The target is the chemosensory pili system protein ChpC from Pseudoteredinibacter.

Target sequence: MEQLTQERPNEVPSLAVPVSGFTLLLPTISVAEMVPYRKSRFIPAEHEASGFLGRYEWRDQKVPLLSFEELNGLPRGEVSGYNQVAIINATGVNSELAYVAVIAQGIPHVARVTPEAIQELSDADEYPYVKMTVVVDGQEAVIPDVPALEVTAAEL

Starting minibinder sequence: MLSSSSSSSWRAIRILLEYAFAYFDLNGGFSEFNRDREYFMQFYEEVLMAYEREEERRLRRRRR

Backbone model:
């Protein structure tokens, strides 16, 4: 199963996750799971907070469910049985939060990210939950600020 | 203007690798991920060293 030759890795296997108004770029291993949205697993937020939808039951956990686009000041995308939920591994900023989730508008596709395939998009609009806006394989995407998502989710 | 696009490409790679390493730290004791973690650690170290060399170069120019 191992390769016959040892080669130095130079690519980050990544997923392009569609949300309303953005395509999120994350390492494949940072997306714990993509699941169909089911209303029966959704627990609406008890108080109003922009971009915080509530919690989503996943593997016996109640994961914070966010609208990435609304957190960034754009209109909230659809939340229905046609959506996906992207479960994202937390980065350890808050030791009590293992996952955050976002509403996705479709299934992800693979992107193989190398230094040659990715460039920062100059003159991109800035958003509070976007770490960097990039072009990868000719497609515009954003690397989300996952720590910022975690901080916001923990405050709610 | 003066920043190279290769510098921003490596910054993007570093961000993605940091997210990937956060996953590996949470699962770092599982043998099934040891080979994949080793690949990412080697790449991460090289990216970090490239960034450190670039920053040291910039600081030396400023200390003149």
């Amino acid at each position: 199963m191992e390769q016959l030759t040892q080669e130095r890795p130079n690519e980050v296997p990544s997923l392009a996750v569609p949300v309303s108004g953005f395509t999120l770029l994350l390492p494949t291993i940072s997306v714990a799971e993509m699941v169909p949205y089911r209303k029966s697993r959704f627990i609406p937020a008890e108080h109003e907070a922009s971009g915080f939808l509530g919690r989503y039951e996943w593997r016996d956990q109640k994961v914070p469910l966010l609208s990435f686009e609304e957190l960034n000041g754009l209109p909230r995308g659809e939340v229905s049985g046609y959506n996906q939920v992207a479960i994202i591994n937390a980065t350890g900023v808050n030791s009590e939060l293992a996952y955050v989730a976002v509403i996705a508008q479709g299934i992800p596709h693979v992107a193989r990210v190398t230094p040659e395939a990715i460039q920062e998009l100059s003159d991109a609009d800035e958003y509070p939950y976007v770490k960097m806006t990039v072009v990868v394989d000719g497609q515009e995407a954003v690397i989300p600020d996952v720590p910022a998502l975690e901080v916001t989710a923990a405050e709610l | 203007m003066l920043s190279s696009s290769s510098s921003s490409s490596w910054r993007a790679i570093r961000i993605l690798l940091e997210y990937a390493f956060a996953y590996f730290d949470l699962n770092g004791g599982f043998s099934e991920f040891n080979r994949d973690r080793e690949y990412f650690m080697q790449f991460y170290e090289e990216v970090l060293m490239a960034y450190e060399r670039e920053e040291e170069r910039r600081l030396r120019r400023r200390r003149r």

Every structure and outcome here is a computed prediction, and none has been confirmed by experiment.

The binder's L16, in its first helix, rests against target L25, L26, P27, V113 and I143. How does L to Q at position 16 affect the predicted favourability of binding? It drops sharply, and the mutant has no reliable pose. A polar amide is probably a poor fit for this hydrophobic patch.

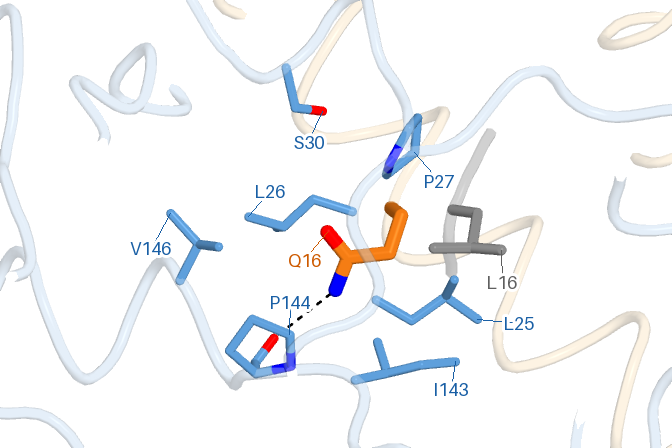
L to Q at position 16 near target L25, P27 and I143, with the old side chain gray, the new one orange and target residues blue. These views use one predicted model apiece and draw its polar contacts as dashes; a bond that most other predictions lack is treated as absent in the text.

Next door, binder I15 touches target K131. Is I to M at position 15 a neutral change? No, it is predicted to be detrimental. Methionine keeps K131 and adds target M132, so the contacts don't explain the loss.

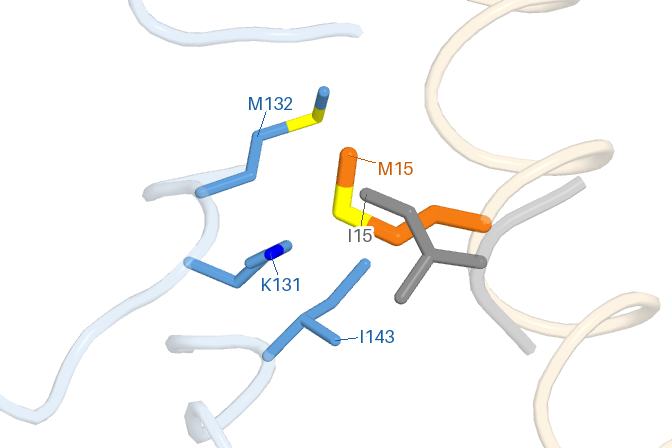
I to M at position 15, with target K131, M132 and I143.

Binder Y19 lies against target L26, P27, T91, V146 and P147 and hydrogen-bonds to the backbone of P144 and V146, while binder N27 has no steady contact. Where does Y to D at position 19, with N to L at position 27, land relative to the best design so far? About on par in the prediction, so neither is kept. D19 gives up some packing and sits near the like charge of target D145, but it and binder E18 form salt bridges with target K131. These effects may cancel.

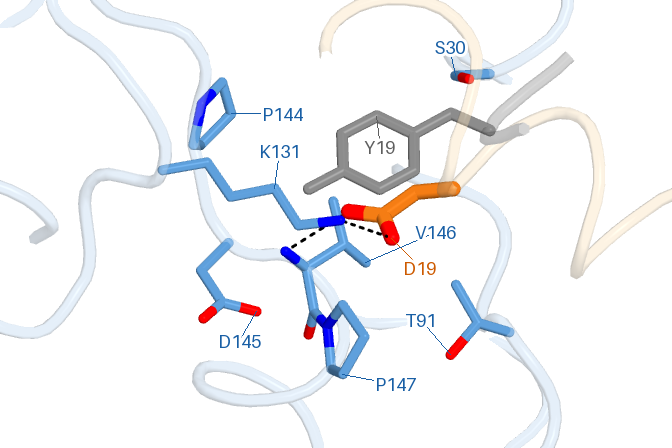
Y to D at position 19, with target T91, K131, D145 and V146.

Binder A12 sits against target I118 and M132, and binder L26 grazes target A90. Does A to G at position 12, with L to F at position 26, weaken binding? Yes, predicted binding is weaker. F26 reaches target A90, G92 and A98, but G12 hardly meets the target. Glycine's lost packing and poor helix propensity could be responsible, though the two mutations are not separated.

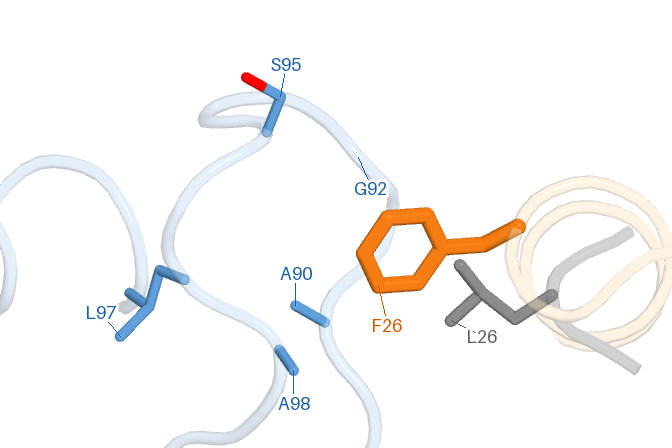
L to F at position 26, with target A90, G92 and A98.

Binder W10 leans on target P115. What happens to affinity with W to L at position 10? Predicted affinity holds roughly steady, and the mutation is not adopted. Leucine makes no lasting contact, which suggests that the tryptophan contributes little.

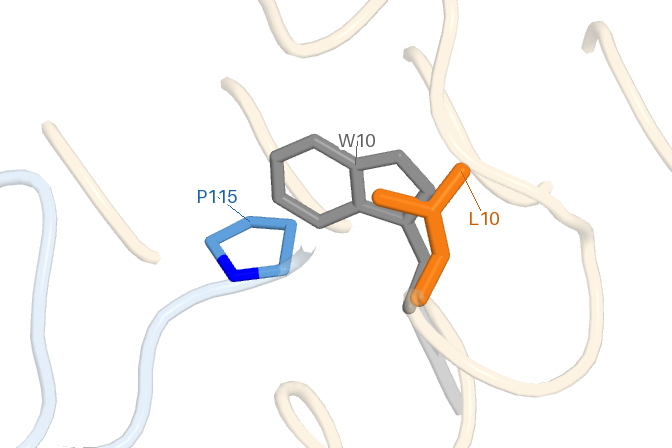
W to L at position 10, with target P115.

Binder A12 and L16, a helical turn apart, cover target residues including I118, M132, L25 and I143. Does A to F at position 12, with L to I at position 16, bring stronger binding? No, modelled binding weakens greatly, and no dependable pose emerges. The ring may be too bulky, or isoleucine's branching may spoil the fit.

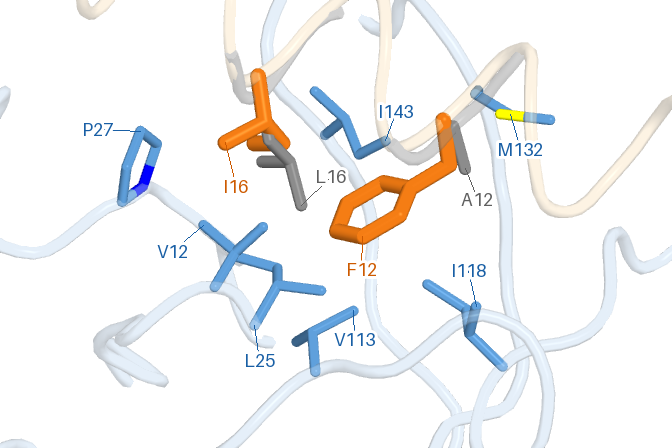
A to F at position 12 and L to I at position 16, with target L25, I118, M132 and I143.

Binder Y19 packs around target P27 and bonds to the target backbone, whereas R35, in the second helix, has no stable contact. How do Y to R at position 19 and R to H at position 35 affect the favourability of binding? It goes down in the prediction. H35 also stays clear of the target. R19 retains only P27, loses the hydrogen bonds and brings a positive charge near target K131, a likely source of repulsion.

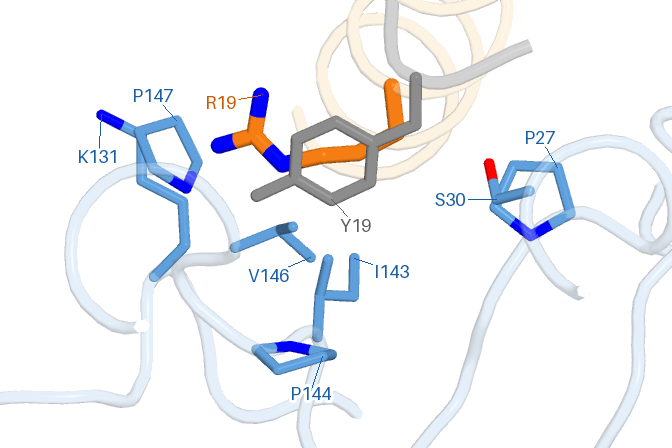
Y to R at position 19, with target P27, K131 and V146.

Binder A12 meets target I118 and M132 with just a methyl group. Is A to L at position 12 neutral on its own? No, it is computed to be harmful. Leucine adds target Q119, E120 and V134, but binder L16 loses target L26 and binder E46 stops packing against target R8. The bulk may unseat the binder, and all three mutants at this position are consistent with a space sized for alanine.

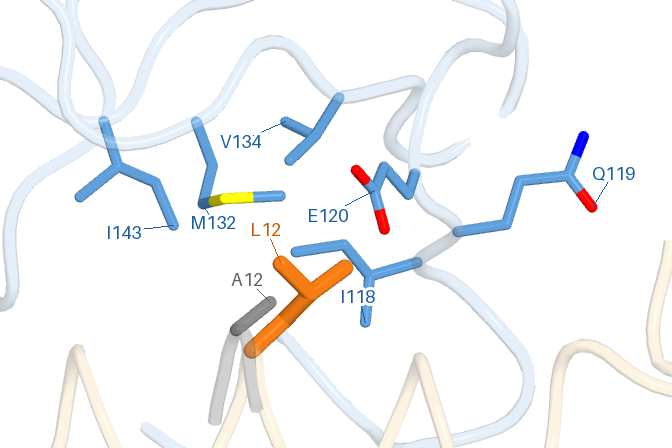
A to L at position 12, with target I118, E120, M132 and V134.

Binder Y19 hydrogen-bonds to target P144 and V146, and binder R35 has no regular partner. Where does Y to F at position 19, with R to Y at position 35, land against the best design so far? Below it, by prediction. Y35 makes no steady contact. F19 still packs against target P27, V146 and P147 but has no hydroxyl, so the missing hydrogen bonds are the likelier cause.

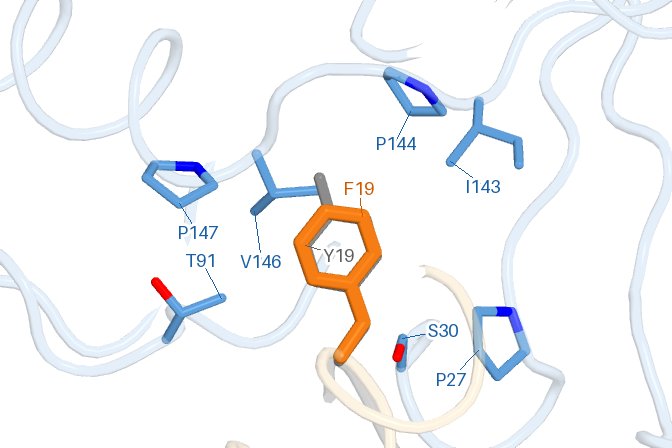
Y to F at position 19, with target P27, P144, V146 and P147.

Binder S5, in the N-terminal loop, has no lasting contact, and binder A20 touches target P27 and I29. Do S to L at position 5 and A to V at position 20 make a weaker binder? No, a stronger one is predicted, and both mutations are carried forward. L5 settles on target P115, V20 keeps alanine's partners with a larger side chain, and binder S8 gains a hydrogen bond to the backbone of target E120. Added hydrophobic burial plausibly helps, though neither mutation can be credited alone.

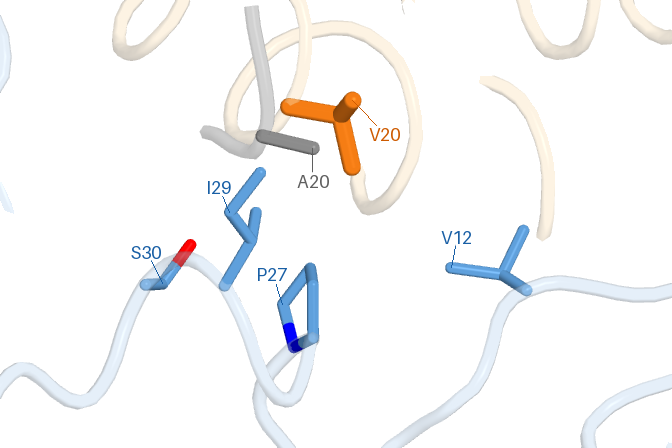
A to V at position 20, with target V12, P27 and I29.

In this new design, binder S9 hydrogen-bonds to the backbone of target P115 and I118, and binder Y19 to that of P144 and V146. What happens to affinity with S to N at position 9 and Y to M at position 19? Predicted affinity falls. N9 preserves serine's bonds, but M19 makes none and touches only target P27 and I143. As with phenylalanine, the lack of a polar interaction may be the cost.

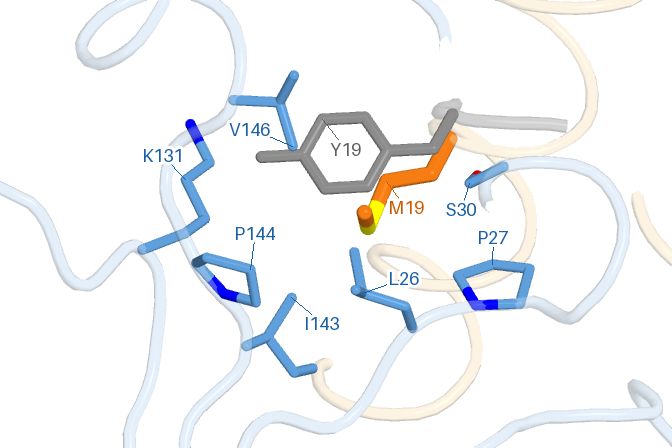
Y to M at position 19, with target P27, I143, P144 and V146.

Binder Y19 still has its backbone bonds and broad packing, from target L26 to P147. Does Y to D at position 19, alone this time, bring stronger binding than the best design so far? Yes, stronger binding is predicted, and D19 joins L5 and V20. It touches target T91 and P147 and forms a salt bridge with K131, which probably outweighs what tyrosine offered. The earlier aspartate mutant only broke even, so the benefit may depend on the rest of the binder.

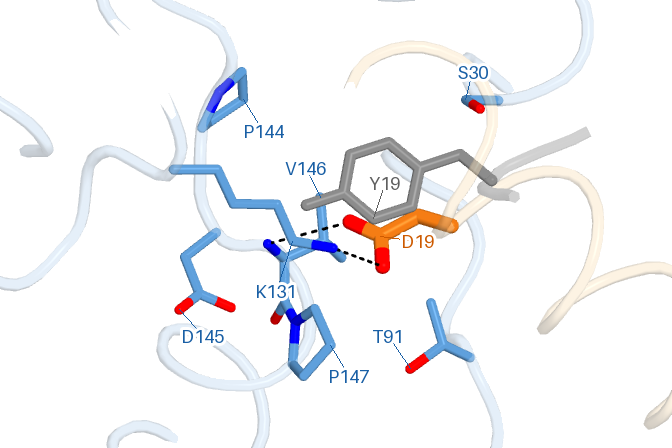
Y to D at position 19, with target T91, K131, D145 and P147.

In the second helix, binder F40 touches target V12, P13 and I29, and binder F43 covers target P9 through V12 and P115. How do F to W at position 40 and F to W at position 43 affect the favourability of binding? The prediction drops steeply. Both tryptophans keep those partners and W40 adds target P27, but binder S8 loses its backbone-to-backbone bond with target E120. Larger rings may disturb how both helices sit.

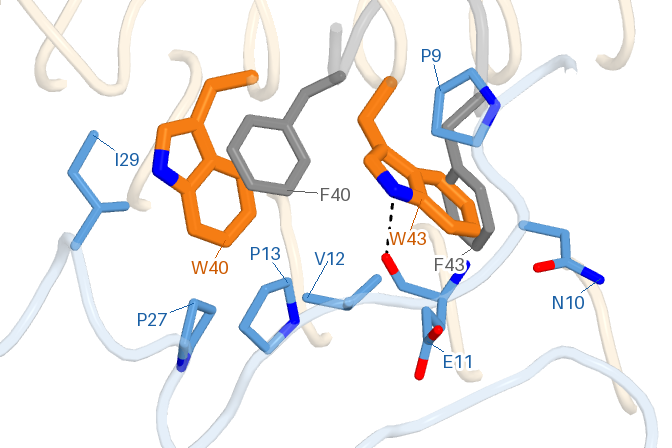
F to W at positions 40 and 43, with target P9, V12, P13 and I29.

Binder A22 touches target T91, while binder F43 lies along target P9 to V12 and reaches P115. Is A to V at position 22, with F to W at position 43, neutral? No, it is predicted to be very damaging. V22 keeps T91, whereas W43 loses P115 and binder L2 leaves target P115 and E116. Suspicion falls on the tryptophan, without excluding the valine.

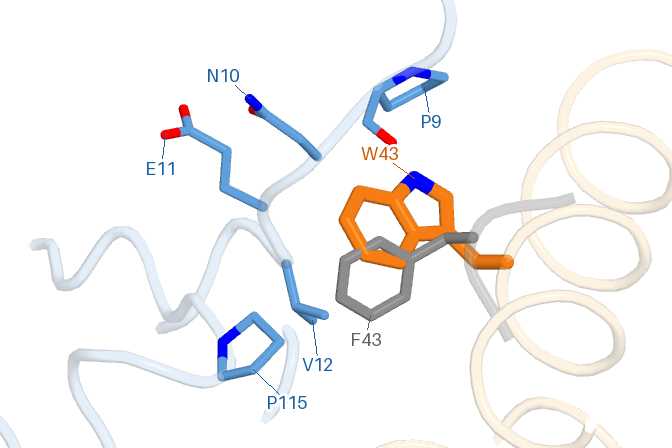
F to W at position 43, with target P9, N10, V12 and P115.

Binder F40 rests on target V12, P13 and I29. Where does F to W at position 40 land by itself? Far below the best design so far in predicted binding. W40 trades I29 for target E11, and binder D36 also loses I29. This mutation alone is enough for a large loss, probably because the wider ring fits poorly.

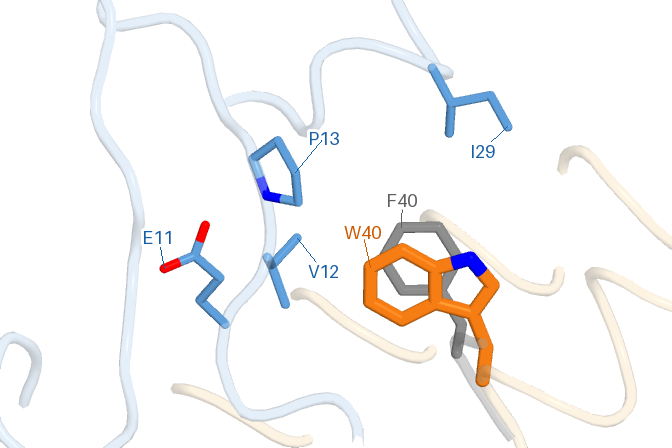
F to W at position 40, with target E11, V12, P13 and I29.

Binder I15 now touches target K131, M132 and I143, and binder F43 spans target P9 to V12 and P115. Does I to V at position 15, with F to W at position 43, weaken binding? Yes, greatly, in the prediction. V15 keeps all its partners, while W43 loses target E11 and binder D19 loses target P147. The shifts look modest for such a drop, but tryptophan is again the common factor.

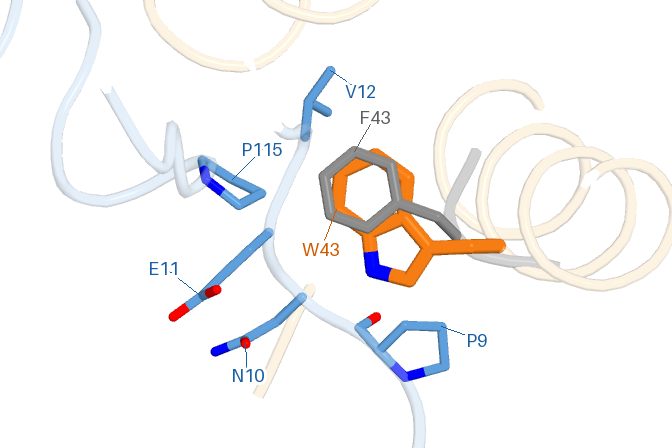
F to W at position 43, with target P9, E11, V12 and P115.

Binder Y39 packs against target P9 and hydrogen-bonds to the backbone of E11, a stretch that binder F43 also covers. What happens to affinity with Y to E at position 39 and F to W at position 43? Predicted affinity plunges. The pose shifts, neither new residue holds a contact, and binder Y44 and L48 meet the target instead. The original aromatic pair probably anchors this helix.

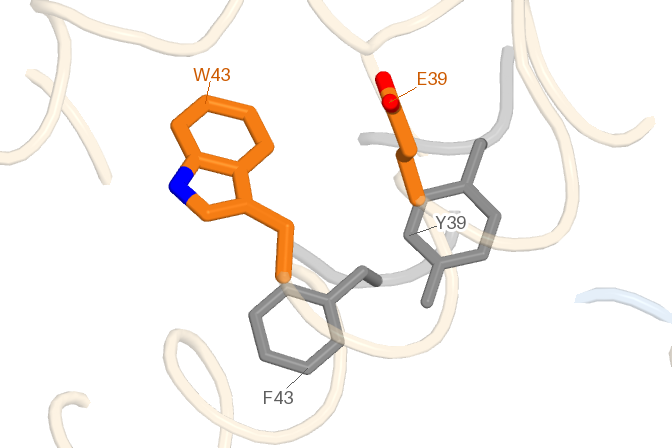
Y to E at position 39 and F to W at position 43, with the old binder laid onto the new pose and no target residue near enough to draw.

The best design overall carries S to L at position 5, Y to D at position 19 and A to V at position 20. Its modelled interface is confident, and it is predicted to bind far better than the starting design.

Final sequence: MLSSLSSSSWRAIRILLEDVFAYFDLNGGFSEFNRDREYFMQFYEEVLMAYEREEERRLRRRRR

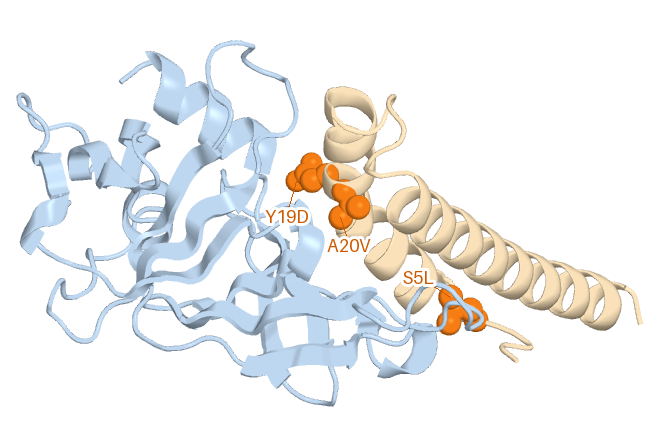
The final complex, with the target pale blue, the binder pale orange and the side chains that differ from the start as orange spheres.

What does ChpC want from a binder? Along the first helix, the predictions favor leucine at position 16 on the hydrophobic patch around target L25, P27 and I143, a small alanine at 12 and isoleucine at 15. They favor L5 against target P115 together with V20 against P27 and I29. Position 19 appears to need a suitable polar partner, best supplied in this design by aspartate pairing with target K131. In the second helix, they favor keeping Y39, F40 and F43 over target P9 to P13.

They argue against glutamine at 16, bulk at 12, methionine at 15 and tryptophan at 40. Judging from combined mutants, glycine at 12, a positive or purely hydrophobic residue at 19 and tryptophan at 43 are also best avoided. A side chain that touches more of this target does not necessarily improve predicted binding.